Designing an antibody against a weevil lipocalin/fatty-acid binding domain protein

How does an antibody cover a surface where greasy side chains lie next to charged groups and exposed backbone? Burying nonpolar atoms is generally favorable, but a polar group stripped of water needs a new partner. That is the problem at this site on a lipocalin/cytosolic fatty-acid binding domain-containing protein from weevils (Curculionidae). All structures and binding outcomes here are predictions, with no experimental measurements behind them.

Target sequence: MSKLVGKYTHVRSENLDEYFKAVGVPYIPRKMMCASNPTIDISKSDDGKWTINTSTLFRTSTYTFNLGEEYEENMPGVVIKCTANLSDDKLIIECVSPDNSKVLRVYETTDDGMTITYKHEASGKEAVRHFKRTE

Starting antibody Fv: VH: EVQLVQSGAEVKKPGSSVKVSCKASGGIFRDYEYSWVRQAPGQGLEWMGVIVPAYGTTNYAQKFQGRVTITADESTSTAYMELSSLRSEDTAVYYCARKRVDPDSDTSVTYWGQGTLVTVSS VL: NFMLTQPHSVSESPGKTVTISCTRSSGDIFWGGVQWYQQRPGSAPTTVIYDAKFRPSGVPDRFSGSIDSSSNSASLTISGLKTEDEADYYCQSNAGFSRIKVFGGGTKLTVL

Predicted starting complex, target first:
């Protein structure tokens, strides 16, 4: 649980373009997302809330949530309903779009960092981002 | 070249259903997504829904949810749109349109069928 | 979801430049992508701009597209206007990260 708390920088990605195609991300934003190198800051408050901050260049997104409780993520032009849970030391976030499509993000520590695995349930497509711990 | 050939014009009574076909040529059928778009007389373009044969997924505009069904037959390279419970305001030209799912081609160009006039007479 | 607003009509003389706007009511227009279609009377639409700024093969380079993030809008610009450019023009953008599409109301271009 506290293993995921920390700061991370992006190292490499696998299959990210195929994943975003399956989800339906338009061409230009998809190429930009595939070329991005985000930094991730995962923190946990005294009252047990989780916060994940994702930063690229001059853009930042921040989401704070309680495990097992539905929260919202604001994508451009759409609100997505998400629920985060812990299972076997992995943080698993399930998100449902208004069109009932489902995606999963799985945060898992590695020896020197973290991976985020992305899963698109309808197509079965998966991608991975690899991160190195900086703090 | 990509070509989309649609079935011929139809005249329907209120309360009935219509099924329009869209036969694709050029490229591999499953490499594309297929949208249906309609245009009532003197009106703009109205998106109805999409099918992605490679993923087996569909998405429908909320306005048509429950009345529209979009399907695809890979063996004949044909997409279908069926609209049920027809009303006079469903009188329109119905277009199929396709574009590649894979962006590594140097085109994300949408190609349109010739359109199918469906007239719902009361 | 969102709406795409276009002027109902625009007109300009041959040889001049016209710009057709497409303003998105909510959500960043960049992330939804932008396509532009031309529809001549009695014909199916054809693509003149895809992915905000690219021209399909065969579309003259006097057609160009752009995005202005500050106004959350896209523009189709036609320079060296010709009488054959007289048509209806539609913009289209996607809802969120999805294949759900929204069309603008269309703009009738008249070449005087």
């Amino acid at each position: 649980m506290s293993k995921l708390v920390g700061k991370y920088t992006h190292v490499r990605s696998e299959n990210l373009d195929e994943y975003f195609k399956a989800v339906g991300v338009p061409y230009i934003p998809r190429k930009m997302m595939c070329a991005s190198n985000p930094t991730i800051d995962i923190s946990k408050s005294d009252d047990g809330k989780w916060t994940i901050n994702t930063s690229t260049l001059f853009r930042t997104s921040t989401y704070t949530f309680n495990l097992g409780e539905e929260y919202e993520e604001n994508m451009p032009g759409v609100v997505i309903k998400c629920t985060a849970n812990l299972s076997d030391d992995k943080l698993i976030i399930e998100c449902v779009s208004p069109d009932n499509s489902k995606v999963l993000r799985v945060y898992e520590t590695t020896d020197d960092g973290m991976t985020i695995t992305y899963k698109h349930e309808a197509s079965g497509k998966e991608a991975v981002r690899h991160f190195k711990r900086t703090e | 070249e990509v070509q989309l050939v649609q079935s011929g014009a139809e005249v329907k009574k209120p309360g009935s259903s219509v099924k329009v076909s869209c036969k694709a040529s050029g490229g591999i059928f499953r490499d594309y997504e297929y949208s249906w778009v309609r245009q009532a007389p003197g009106q703009g373009l109205e998106w109805m829904g999409v099918i992605v044969p490679a993923y087996g997924t569909t998405n429908y505009a909320q306005k048509f949810q429950g009345r529209v069904t979009i399907t695809a037959d890979e063996s004949t390279s044909t997409a279908y749109m069926e609209l049920s419970s027809l009303r006079s305001e469903d009188t329109a030209v119905y277009y199929c349109a396709r574009k590649r799912v894979d962006p590594d081609s140097d085109t994300s160009v949408t190609y349109w069928g010739q359109g199918t006039l469906v007239t719902v007479s009361s | 979801n969102f709406m795409l607003t276009q002027p109902h009509s625009v007109s300009e003389s041959p040889g001049k430049t016209v710009t057709i706007s497409c303003t998105r009511s909510s959500g960043d227009i960049f992330w939804g992508g932008v396509q532009w279609y031309q529809q001549r009377p009695g014909s199916a639409p054809t693509t003149v701009i895809y992915d905000a700024k690219f021209r399909p093969s065969g579309v003259p380079d006097r057609f160009s597209g752009s995005i202005d993030s500050s106004s959350n809008s896209a523009s189709l610009t036609i320079s060296g206007l010709k009488t054959e450019d007289e048509a209806d023009y539609y913009c289209q953008s996607n809802a969120g990260f999805s294949r759900i599409k929204v069309f603008g109301g269309g703009t009738k271009l008249t070449v005087l």

Numbering runs sequentially along each chain, without an antibody numbering scheme. Each variant is made from the best design so far and compared with it.

What does light-chain N94K, in CDR-L3, do? Predicted affinity stays about the same, so the starting design is kept. The asparagine only grazes target G24 and P26, whereas the longer lysine hydrogen bonds to the G24 backbone. Heavy-chain S105 also meets target Y27, but light-chain F97 loses target M33, and these changes may cancel out.

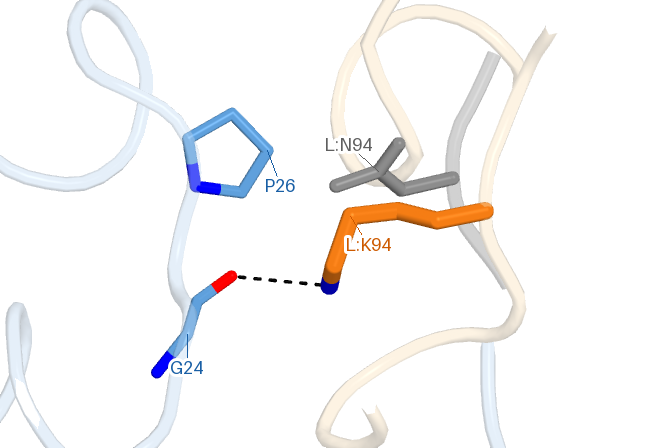
Light-chain N94K is shown with the old side chain gray, the new one orange, and target G24 and P26 blue. These views use one predicted model apiece and draw its polar contacts as dashes; the description keeps to bonds found in a majority of the models.

How does heavy-chain R100A, in CDR-H3, fare? It is predicted to improve binding and is carried forward. Neither side chain touches the target consistently, but heavy-chain D102 gains a salt bridge with target R30, heavy-chain Y55 reaches target K125, and light-chain F2 meets target G77. Removing a bulky positive residue may let the loop settle differently.

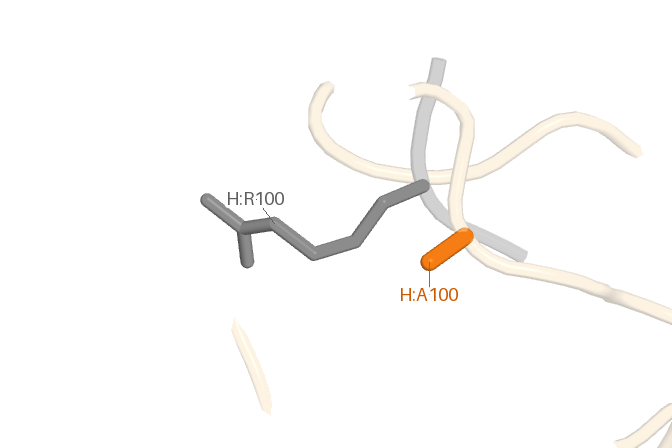
Heavy-chain R100A is shown with no target residue close enough to draw.

What follows from heavy-chain T107N, also in CDR-H3? The modelled interaction is essentially unchanged, and threonine stays. Neither of these small polar residues keeps a contact with the target. Light-chain W31 loses its contact with target R59, at little apparent cost.

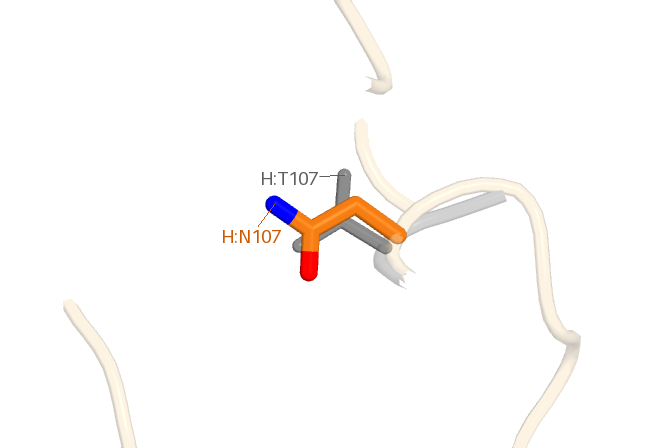
Heavy-chain T107N appears without any nearby target residue.

What is the effect of heavy-chain T57Y, in CDR-H2? Predicted affinity hardly moves, and the replacement is not kept. Threonine rests against target A122 and S123, while tyrosine hydrogen bonds to target D99 in a shifted pose. The new bond seems to be a trade, since heavy-chain N59 loses its own bond to D99 and heavy-chain D102 loses its salt bridge with target R30.

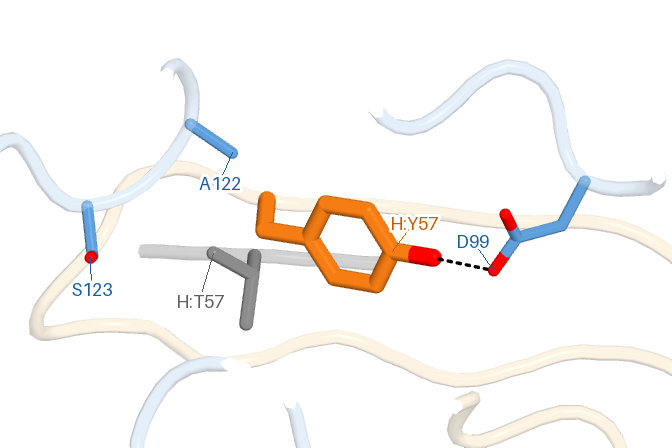
Heavy-chain T57Y is shown with target D99, A122 and S123.

What happens with light-chain W31R, in CDR-L1? It is predicted to weaken binding greatly and is discarded. Tryptophan lies across a largely nonpolar patch of target P29, M32, M33, F58, R59 and P76. With arginine, the antibody cannot be placed reliably on the target. A flexible, charged side chain is probably a poor substitute for a broad ring among methionines and prolines.

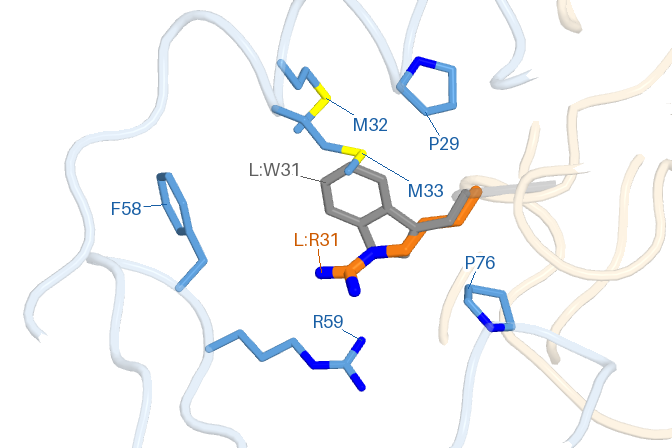
Light-chain W31R is shown with target P29, M32, M33, F58, R59 and P76.

How does light-chain R99L, in CDR-L3, compare? The modelled interface deteriorates, so arginine stays. It hydrogen bonds to the backbone of target K21 and A22 and lies against G24, while leucine holds no lasting contact. Backbone carbonyls near a helix end often need hydrogen-bond donors, which a leucine side chain cannot supply, and that likely contributes to the loss.

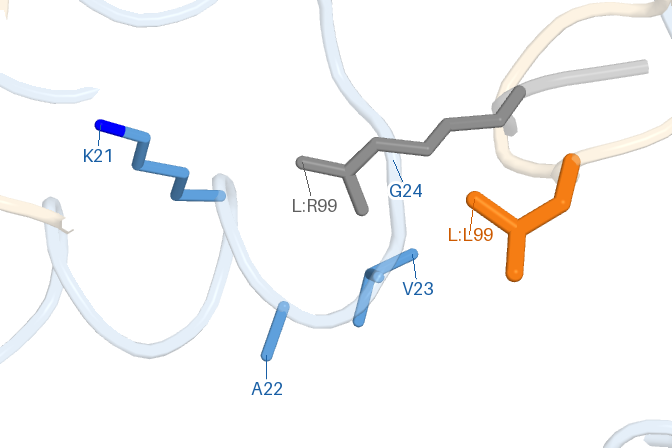
Light-chain R99L is shown beside target K21, A22, V23 and G24.

What does heavy-chain Y55D do in CDR-H2? Predicted affinity is far lower, and the variant is dropped. Tyrosine covers target K21, A22, S123 and K125, whereas the aspartate variant has no dependable modelled pose. The nearby lysines might seem to invite an acid, but the ring's reach and surface appear to matter more.

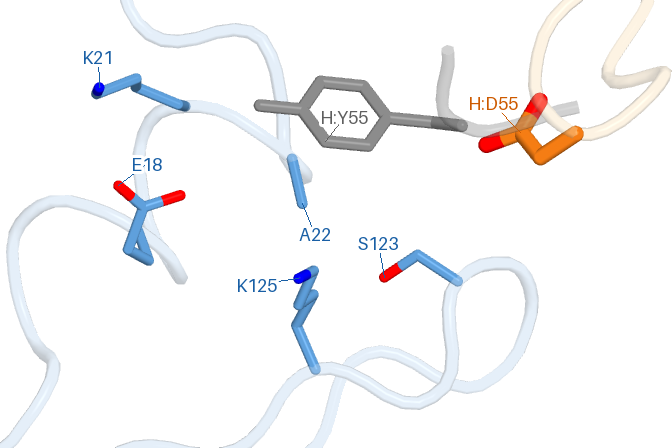
Heavy-chain Y55D is shown with target E18, K21, A22, S123 and K125.

What comes of light-chain F97G, in CDR-L3? The modelled interaction gets weaker, and phenylalanine is retained. Its ring nestles among target V25, M33, M75 and P76, while glycine merely brushes target V23. Removing the side chain probably leaves this hydrophobic patch uncovered and may loosen the loop. The salt bridge from heavy-chain D102 to target R30 also disappears.

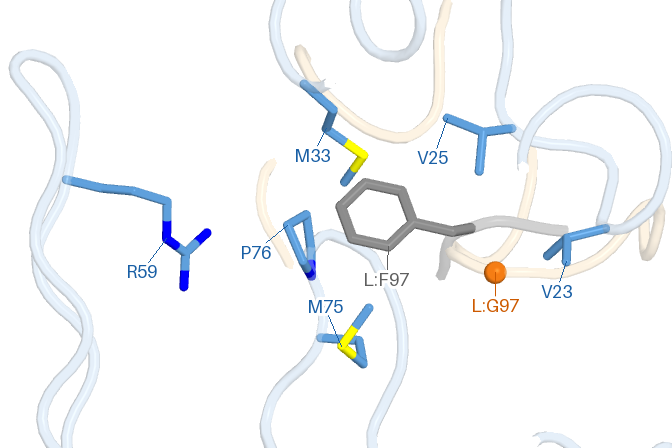
Light-chain F97G is shown with target V23, V25, M33, R59, M75 and P76.

How does light-chain S26F, in CDR-L1, turn out? It leaves predicted binding much as it was and is not adopted. Serine skims target G77, and phenylalanine makes fuller contact with it. A glycine offers little surface, so the added ring may bury too little to matter.

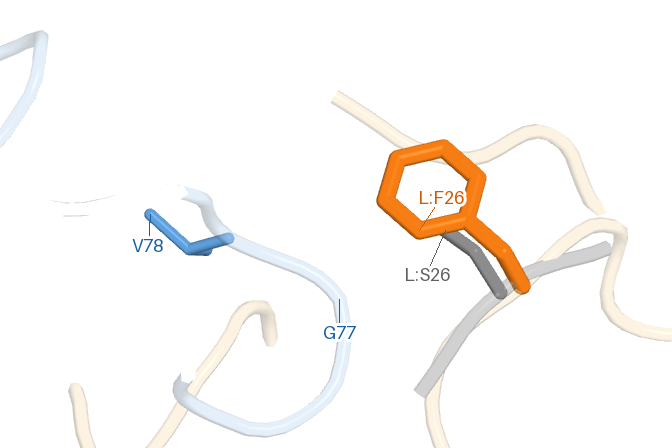
Light-chain S26F is shown near target G77 and V78.

What happens with light-chain A95L, in CDR-L3? The modelled interface improves greatly, and this variant becomes the best design so far. Alanine only just reaches target P76 and V78, whereas leucine sits against target P98 and the pose shifts. Heavy-chain P103 gains a backbone hydrogen bond to target R30, and heavy-chain Y55 exchanges target A22 and K125 for A122. The new nonpolar contact and altered fit apparently outweigh bringing heavy-chain D102 near the like charge of target E18.

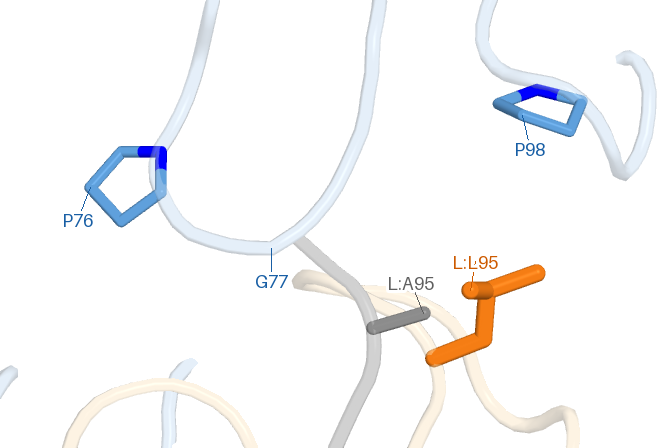
Light-chain A95L is shown with target P76, G77 and P98.

What does heavy-chain T107N do when tried on this design? It is now predicted to impair binding, so threonine again stays. Neither residue has a persistent target contact, and the contacts do not explain the result. A replacement that is neutral in one design need not be neutral in another.

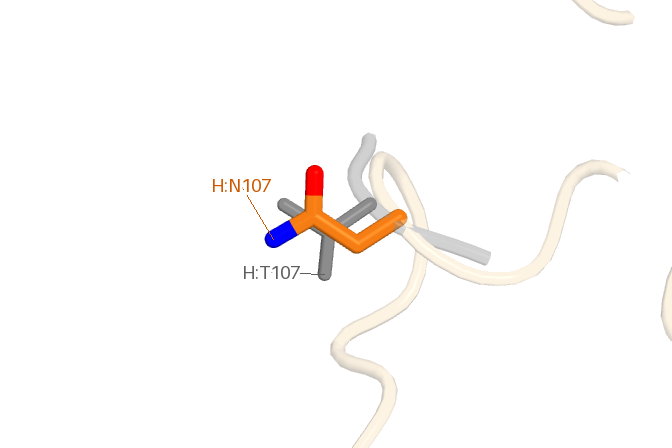
Heavy-chain T107N is shown with no target residue within drawing range.

How does light-chain G33D, in CDR-L1, fare? Predicted affinity is lower, and glycine is kept. Glycine scarcely touches target P26, while aspartate presses against it. Proline offers a carboxylate neither a countercharge nor a hydrogen-bond donor, so the closer contact may strip water from the acid without compensation.

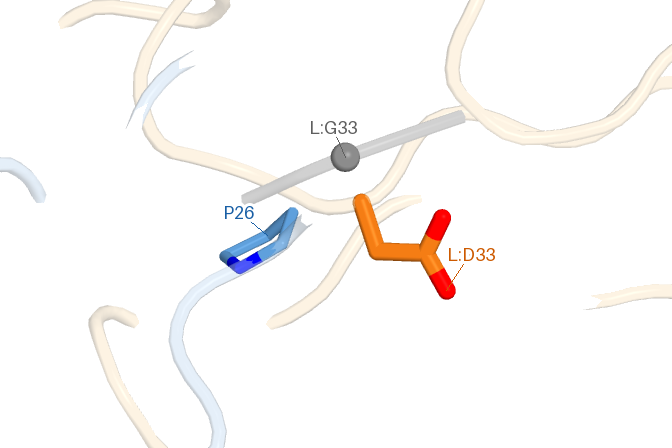
Light-chain G33D is shown beside target P26.

What is the effect of light-chain I100V, in CDR-L3? The modelled interaction gets much weaker, so isoleucine remains. Both side chains lie against target D99, so that contact alone does not explain it. Elsewhere, heavy-chain Y55 returns from target A122 to A22, and heavy-chain P103 loses its backbone bond to target R30. Losing one carbon may partly undo the arrangement that came with light-chain A95L.

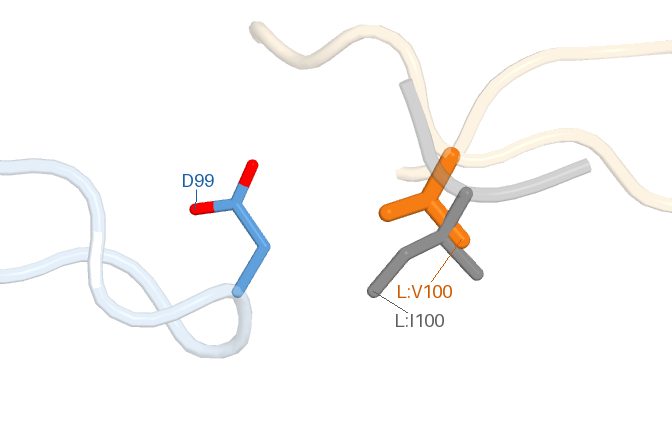
Light-chain I100V is shown beside target D99.

What follows from heavy-chain Y55N, in CDR-H2? It is predicted to impair binding severely and is set aside. Tyrosine here rests on target A122 and S123, while asparagine makes only glancing contact with A122. Since neutral asparagine and charged aspartate both fare badly, loss of the large ring is the likelier shared cause.

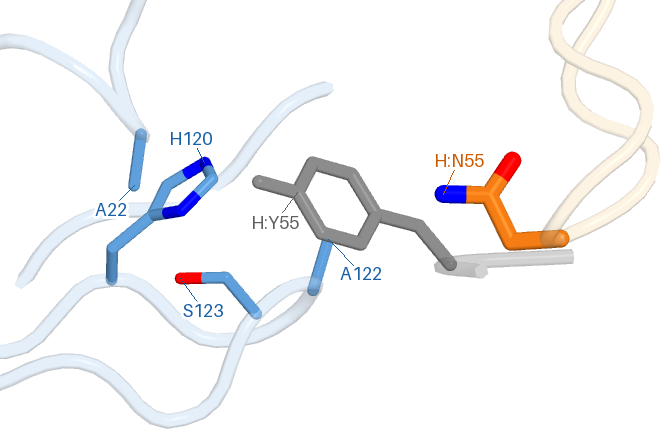
Heavy-chain Y55N is shown with target A22, H120, A122 and S123.

How does light-chain R99M, in CDR-L3, compare? This replacement is predicted to weaken binding and is not kept. Arginine hydrogen bonds to the backbone of target A22, whereas methionine just skims target A22 and G24. Methionine is long and flexible but, like leucine, has no side-chain donor, which suggests that the position needs arginine's polar tip.

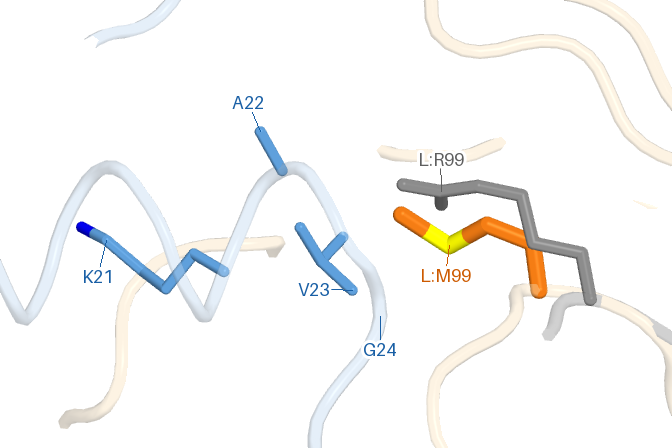
Light-chain R99M is shown with target K21, A22, V23 and G24.

What comes of heavy-chain V52I, in CDR-H2? Predicted affinity is higher, and the replacement is carried forward. Neither residue contacts the target steadily. However, nearby heavy-chain Y55 gains a hydrogen bond to the target A22 backbone and a contact with target H120, while light-chain R99 regains its bond to the target K21 backbone. The slightly larger side chain may help position these residues.

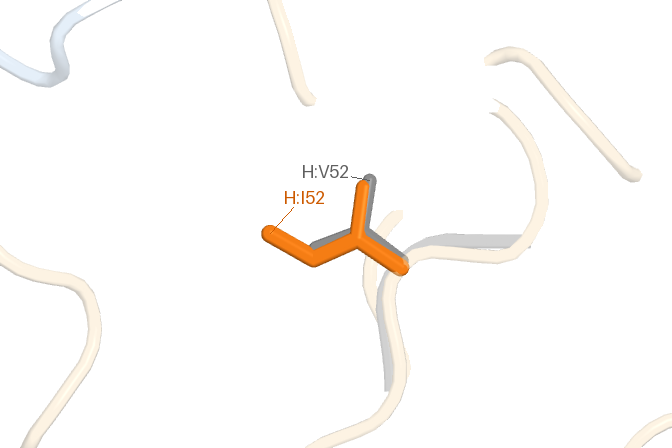
Heavy-chain V52I is shown with no target residue near enough to include.

What does heavy-chain P103D do in CDR-H3? The modelled interface deteriorates, and proline stays. Proline lightly touches target K21 and R30, while aspartate forms a salt bridge with R30. Yet heavy-chain Y55 loses its backbone bond to target A22 and its contacts with target H120 and A122. Proline's rigidity may support the wider fit in a way the salt bridge cannot replace.

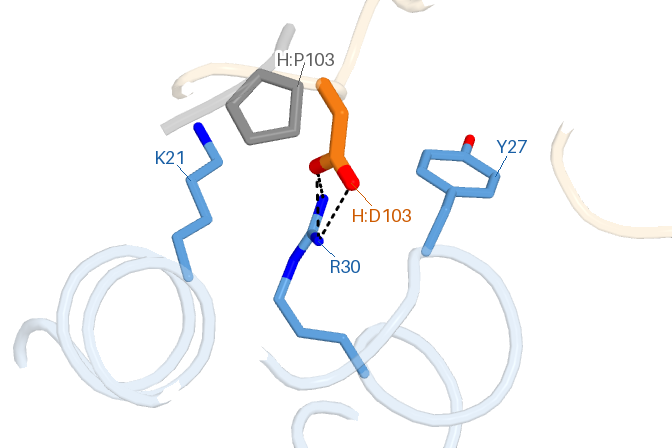
Heavy-chain P103D is shown with target K21, Y27 and R30.

The best design overall combines heavy-chain R100A, light-chain A95L and heavy-chain V52I. Its predicted affinity is far higher than that of the starting antibody, and its interface is modelled with confidence.

Final antibody Fv: VH: EVQLVQSGAEVKKPGSSVKVSCKASGGIFRDYEYSWVRQAPGQGLEWMGVIIPAYGTTNYAQKFQGRVTITADESTSTAYMELSSLRSEDTAVYYCARKAVDPDSDTSVTYWGQGTLVTVSS VL: NFMLTQPHSVSESPGKTVTISCTRSSGDIFWGGVQWYQQRPGSAPTTVIYDAKFRPSGVPDRFSGSIDSSSNSASLTISGLKTEDEADYYCQSNLGFSRIKVFGGGTKLTVL

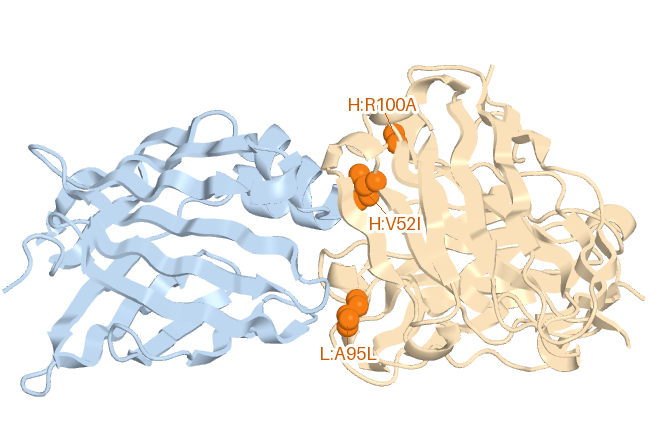
The whole final complex is shown with the target pale blue, the antibody pale orange, and side chains that differ from the start as orange spheres.

What, then, does this target want from a binder? The predictions favor large nonpolar side chains over its hydrophobic surface: light-chain W31 on target P29, M32, M33 and P76, light-chain F97 around target V25, M33 and M75, and light-chain L95 on target V78 and P98. Light-chain F30 and F54 extend this cover around target I28, though neither is varied here.

At the more polar parts of the site, they favor an aromatic ring at heavy-chain 55, arginine at light-chain 99 to bond with the backbone of target K21 and A22, and isoleucine over valine at light-chain 100. Away from direct contact, they prefer a small alanine at heavy-chain 100 and isoleucine at heavy-chain 52.

They argue against shrinking the central aromatic residues, removing the donors at light-chain 99, or placing charge against the target's prolines and methionines. An added hydrogen bond or salt bridge brings no predicted gain in the variants where it comes at the expense of existing contacts.